Biochemist: How does a nanobody grip a site made largely of strands, where greasy side chains lie among charges of both signs? The target is a beta-lactamase-inhibitor-like PepSY-like domain-containing protein from unclassified Bacteroidota.

Target: MSFSFLKKDHKSIPEFINLKLFTFFPRAINIEWNKNQNTFEALFYMDEVELIAKLNDKGELIEYKKNIRKNEIPETVRLKTCEHGEIMSAIAIYFGEKEHYEIIIRQKDLVRYLLILDSQGTLLEKRMV

Starting binder: QVQLQESGGGLVQAGGSLRLSCAASGSTRGIREMGWYRQAPGKQRELVAVIERLGTNYADSVKGRFTISRDNAKNTVYLQMDSLRPEDTAVYYCNAFSGFFTIKDYWGQGTQVTVSS

This is the structural model for those sequences.
Amino acid sequence: MSFSFLKKDHKSIPEFINLKLFTFFPRAINIEWNKNQNTFEALFYMDEVELIAKLNDKGELIEYKKNIRKNEIPETVRLKTCEHGEIMSAIAIYFGEKEHYEIIIRQKDLVRYLLILDSQGTLLEKRMV
Amino acid sequence: QVQLQESGGGLVQAGGSLRLSCAASGSTRGIREMGWYRQAPGKQRELVAVIERLGTNYADSVKGRFTISRDNAKNTVYLQMDSLRPEDTAVYYCNAFSGFFTIKDYWGQGTQVTVSS
Repeated sequence: MSFSFLKKDHKSIPEFINLKLFTFFPRAINIEWNKNQNTFEALFYMDEVELIAKLNDKGELIEYKKNIRKNEIPETVRLKTCEHGEIMSAIAIYFGEKEHYEIIIRQKDLVRYLLILDSQGTLLEKRMV
Repeated sequence: QVQLQESGGGLVQAGGSLRLSCAASGSTRGIREMGWYRQAPGKQRELVAVIERLGTNYADSVKGRFTISRDNAKNTVYLQMDSLRPEDTAVYYCNAFSGFFTIKDYWGQGTQVTVSS
């Protein structure tokens, strides 16, 4: 039994899509669904970690993101990121066979930057946020 | 949308203490950072303290006197302000930074802190 009566959620997703989420994330809780054209996004928690998963209309997992701890950042990514500033938050992004990291850093002047790196530590994007 | 509600401001004598609270509600999933900023009359808003999963950061002017903390279950951050000085007088604003879904800052309405000499 959910507390959905307290929020006006549009739960217009097919039940098989909801069931498919659990095949990928068996312990997902507090799931909120959004539908965009032919894709479905789930916002949820699993093992106290906040995640977003995107499934297509066949229930295949296209992409997911999770908030990660500093010790879960690969060393090459962490070292490269630390050259730019103090790490304030990190998100792992998984799509296809690729793994990217979206990291917010803060420099000594307290300005925030968003860095996107691949799994090898290559800086793909840096921008002020 | 994220709504931020500050509380705990007021009038205090120099050397005293206050504890500010900021509760986040609404679509709070995806908040990556929360913090406190302040703005004195005629001055620009300045960062005081920030907290996220991996660490904290403080403005040099408040290091050792202010402590930011978070209750993740309540989506609430606290600013413990000790050894207050008249120059700490300002409106204190809570900030939440969303960077999981979209890059966006959310602001509270502010709470006045007045430190008398």

Residues are numbered sequentially along each chain, not by an antibody scheme.

Structural biologist: Every structure and binding effect here is a model's prediction, presumably a fair guess, but never a measurement. Each mutant is made from the best design so far, the incumbent, and compared with it.

Biochemist: What about E to T at position 52 in CDR2, with D to S at position 105 in CDR3?

Structural biologist: Predicted binding is about the same, so the starting design stays. Threonine gains a hydrogen bond to the target's M88 backbone, while serine trades a salt bridge with target R112 for a hydrogen bond. The effects may cancel.

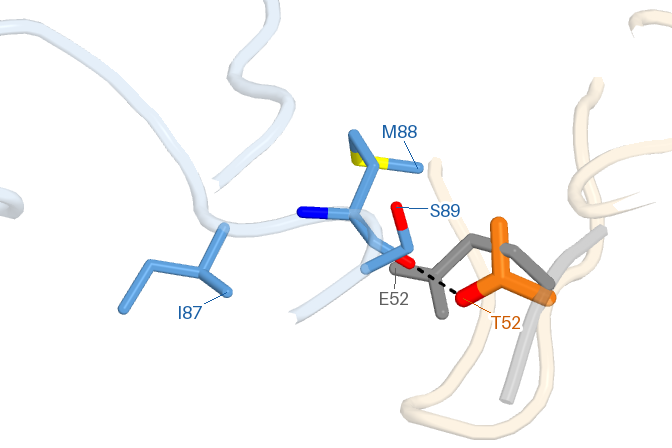
E to T at position 52, with the old side chain gray, the new one orange, and target I87, M88 and S89 blue. Dashes in these pictures mark polar contacts in a single prediction; the description keeps to bonds found in a majority of the models.

Biochemist: And L to F at position 54, in CDR2?

Structural biologist: This mutant is predicted to bind better and becomes the incumbent. The ring keeps leucine's contacts with target R69 and K70 but loses M88 and S89. Binder F100 and I103 newly reach target N67 and L114, respectively, so the benefit may be indirect.

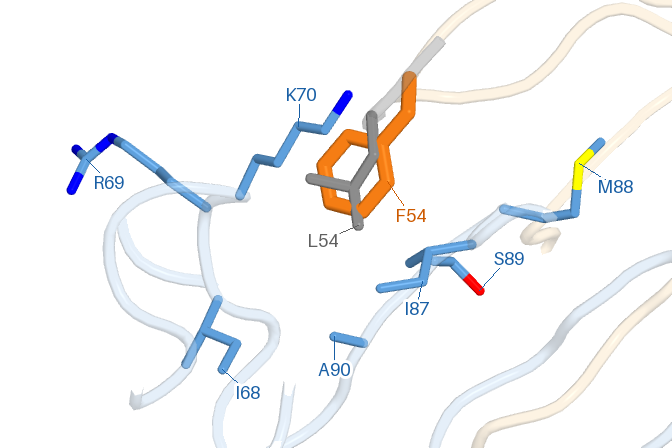
L to F at position 54, near target R69, K70 and M88.

Biochemist: E to I at position 52, with F to L at position 101 in CDR3?

Structural biologist: Predicted binding hardly changes, and neither is kept. Isoleucine still meets target M88, and leucine touches target I52 instead of L43, perhaps an even hydrophobic trade. Binder F54 loses target K70.

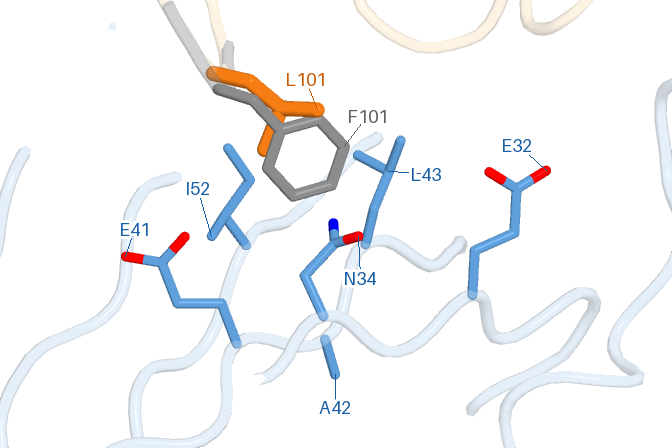
F to L at position 101, near target L43 and I52.

Biochemist: E to L at position 52, with F to W at position 100 in CDR3?

Structural biologist: The incumbent stays, as this is predicted to bind similarly. Leucine retains target M88, and tryptophan adds target K65 to E50, I52, N67 and I91. Binder F97 gains target V129, but binder F54 loses target K70. The larger ring seems to fit.

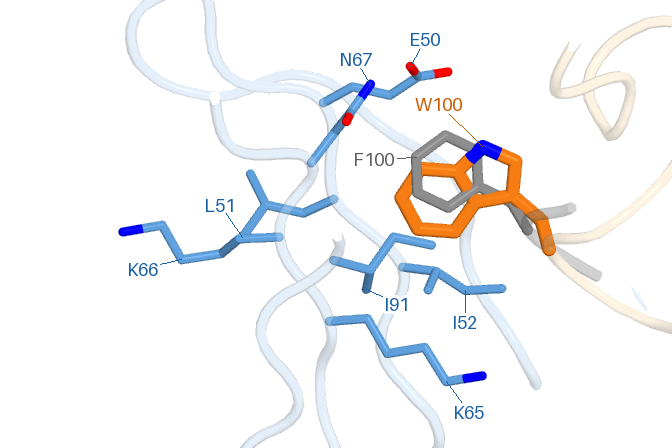
F to W at position 100, among target I52, K65 and I91.

Biochemist: What if E to L at position 52 accompanies F to T at position 97, in CDR3?

Structural biologist: That is predicted to bind far worse and is dropped. The model cannot place it reliably. Binder F97 lies against target I104 and R112, a surface threonine is probably too small to cover. Since the previous mutant tolerates L52, I suspect the lost ring, though that mutation is not isolated.

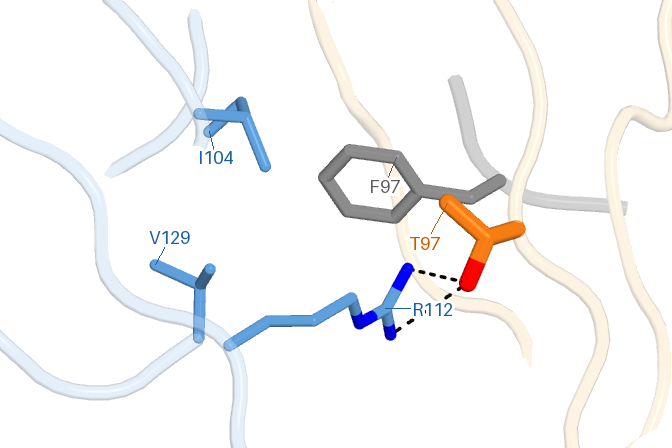
F to T at position 97, near target I104, R112 and V129.

Biochemist: E to M at position 52, with N to K at position 57, both in CDR2?

Structural biologist: Together they are predicted to bind more tightly, and both carry forward. Methionine keeps target M88, while lysine, like asparagine, only grazes the target around E86. Binder R53 gains target N67, and binder F54 gains target A90. These contacts do not single out either mutation.

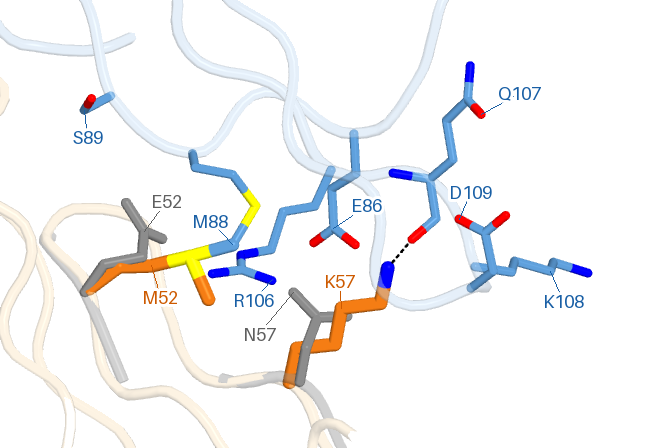
N to K at position 57 and E to M at position 52, near target E86, M88 and R106.

Biochemist: F to N at position 101, with T to E at position 102, both in CDR3?

Structural biologist: The pair is predicted to bind better, giving a new incumbent. Asparagine keeps target I52 but loses L43, and binder position 102 has no lasting contact either way. The binder's G30 backbone gains a hydrogen bond to target E50, but the mutated side chains explain little.

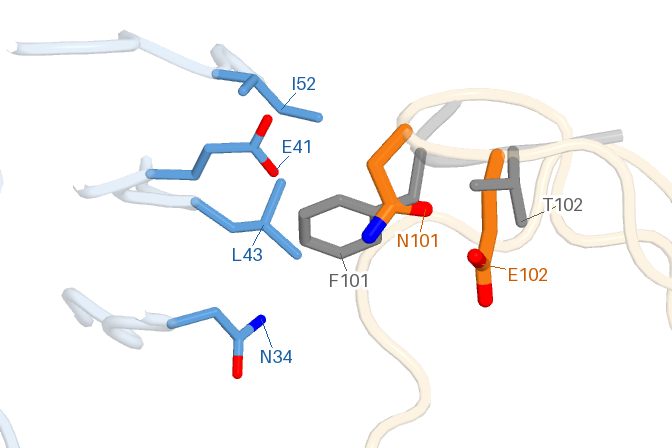
F to N at position 101 and T to E at position 102, with target L43 and I52.

Biochemist: And K to N at position 57?

Structural biologist: The reversal is predicted to bind more weakly, so lysine stays. In this incumbent it forms a salt bridge with target E86, where asparagine offers a hydrogen bond, suggesting that the charge matters. Binder G30 also loses its bond to target E50.

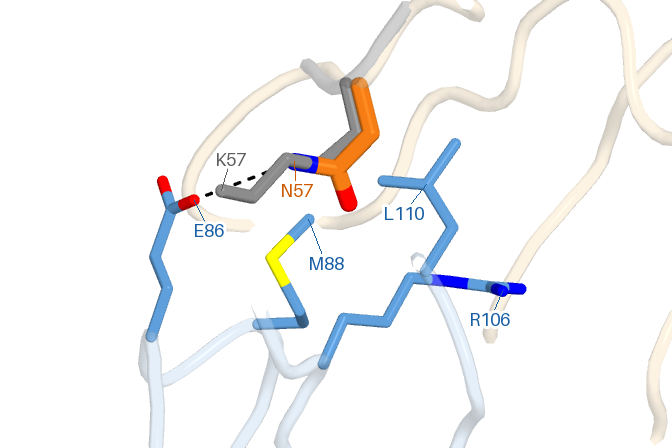
K to N at position 57, near target E86, M88 and L110.

Biochemist: R to I at position 29 in CDR1, with G to R at position 99 in CDR3?

Structural biologist: This is predicted to bind far more weakly and is discarded, with no trustworthy arrangement to inspect. Isoleucine cannot reproduce arginine's salt bridge to target E32 or its hydrogen bond to the target's N30 backbone. Replacing glycine, which skims target I91 and E102, might also cause crowding. Either could be responsible.

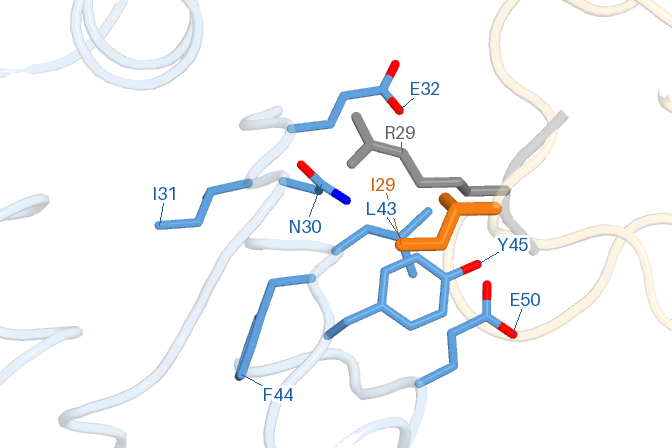
R to I at position 29, laid onto the earlier design's pose, near target N30, E32 and Y45.

Biochemist: R to K at position 32 in CDR1, with Y to W at position 58 in CDR2?

Structural biologist: Neither is kept, as the mutant is predicted to bind worse. Lysine hydrogen-bonds to target N67 but gives up arginine's hold on target S89 and I91 and its salt bridge with target E102. Either ring at 58 merely brushes target L110. The blame cannot be apportioned.

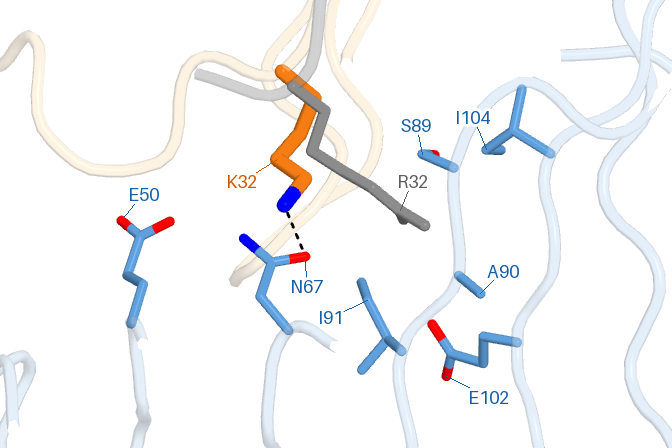
R to K at position 32, near target N67, S89 and E102.

Biochemist: What about M to T at position 52?

Structural biologist: It is predicted to bind more tightly and becomes the incumbent. Threonine gives up target I104 but still touches M88 and now hydrogen-bonds to its backbone, which methionine's side chain cannot do. Binder Y37 and K57 gain target R106, while binder R53 and F54 lose hydrogen bonds. A small hydroxyl seems to suit this strand; earlier, the accompanying mutation at 105 or the different background may have masked that.

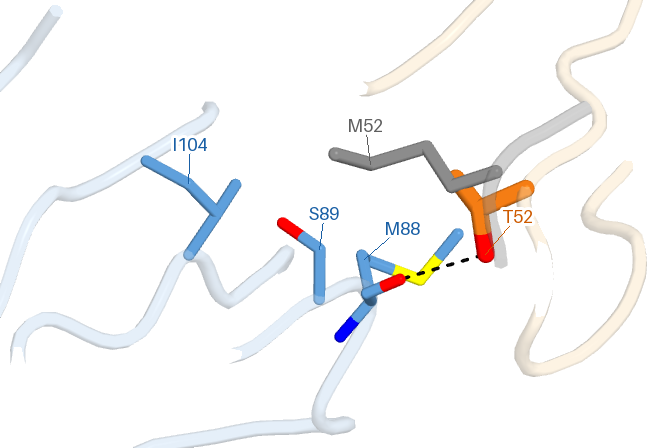
M to T at position 52, near target M88, S89 and I104.

Biochemist: R to N at position 32, with N to V at position 101?

Structural biologist: This mutant is predicted to bind better, and both mutations carry forward. Binder N32 hydrogen-bonds to target N67 and rests against S89, giving up the salt bridge to target E102, which therefore seems dispensable. Binder position 101 remains peripheral. Binder R53 gains a bond to the target's I68 backbone and escapes the like charge of R69, which may help.

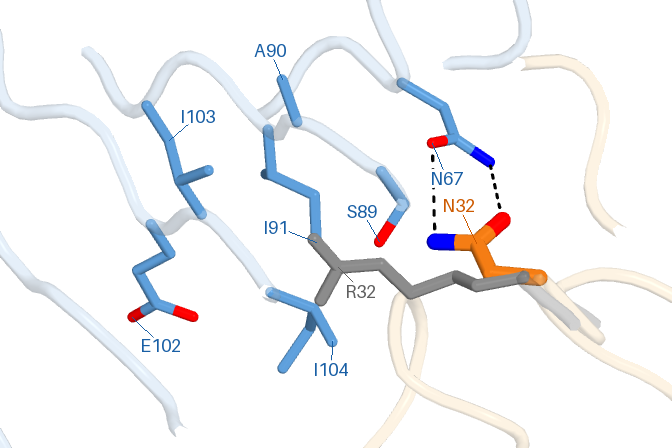
R to N at position 32, near target N67, S89 and E102.

Biochemist: E to Q at position 33 in CDR1, with F to Y at position 100?

Structural biologist: It is predicted to bind far worse, so the incumbent stands. No dependable complex emerges. Glutamine lacks the charge that pairs with target R106 and R112, and tyrosine may bury a hydroxyl near target I52 and I91. Both are plausible causes.

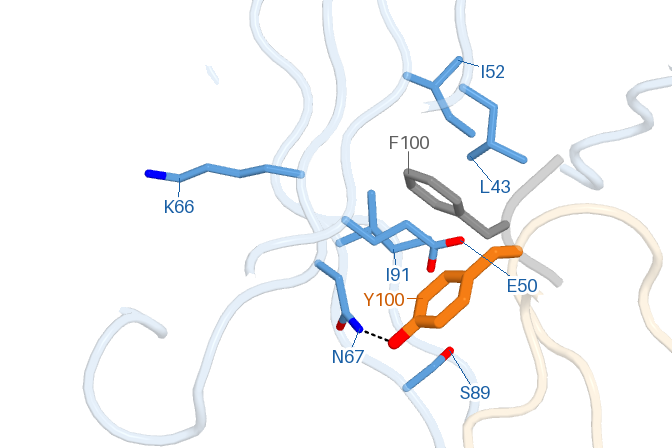
F to Y at position 100, near target I52, N67 and I91.

Biochemist: R to G at position 29, with G to R at position 30, both in CDR1?

Structural biologist: The swap is predicted to bind more weakly and is dropped. The relocated arginine touches only target L43, and the salt bridge to target E32 and hydrogen bonds to target N30 and E50 disappear. Placement apparently matters, since net charge is unchanged.

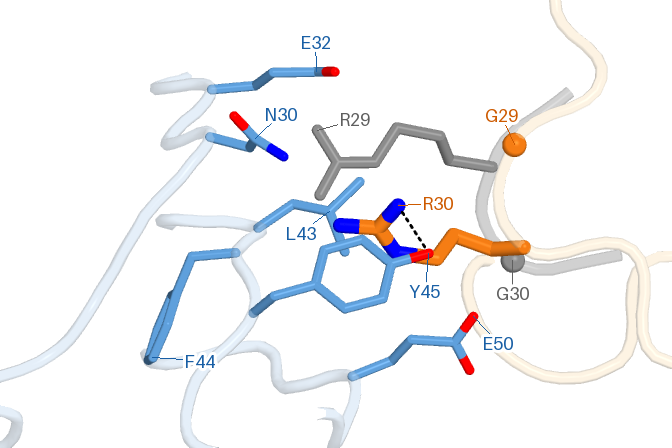
R to G at position 29 and G to R at position 30, near target E32, L43 and E50.

Biochemist: And R to N at position 53, in CDR2?

Structural biologist: Predicted binding is essentially unchanged, so arginine stays. Asparagine loses the hydrogen bonds to the target's N67 and I68 backbone, while binder K57 gains target M88. Those bonds may contribute little overall.

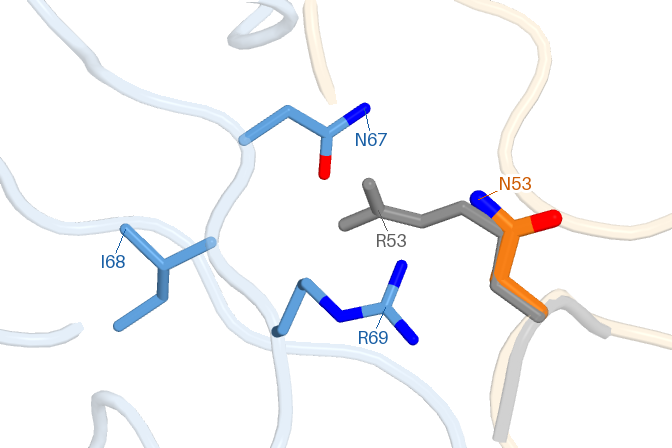
R to N at position 53, near target N67, I68 and R69.

Biochemist: Which design comes out best?

Structural biologist: The one with N32, T52, F54, K57, V101 and E102, predicted to bind far better than the start: QVQLQESGGGLVQAGGSLRLSCAASGSTRGINEMGWYRQAPGKQRELVAVITRFGTKYADSVKGRFTISRDNAKNTVYLQMDSLRPEDTAVYYCNAFSGFVEIKDYWGQGTQVTVSS

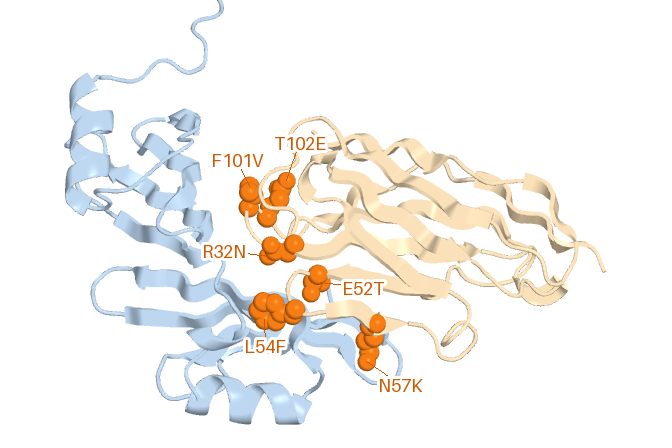
The final complex, with the target pale blue, the binder pale orange, and side chains that differ from the start as orange spheres.

Biochemist: So what does this target want?

Structural biologist: The predictions favor well-placed complementary charges: binder R29 against target E32, binder K57 against target E86, binder E33 against target R106 and R112, and binder D105 against target R112. They favor phenylalanines at binder positions 54, 97 and 100, covering hydrophobic residues and the carbon stems of charged ones. Small polar side chains suit binder position 52, beside the target's M88 backbone, and probably 32, beside target N67. Binder positions 53 and 101 look tolerant.

They argue against removing the charge at binder position 57. Less certainly, because those mutations come in pairs, they also argue against moving or replacing the binder's R29, neutralizing its E33, shrinking F97, enlarging G99 or adding a hydroxyl to F100.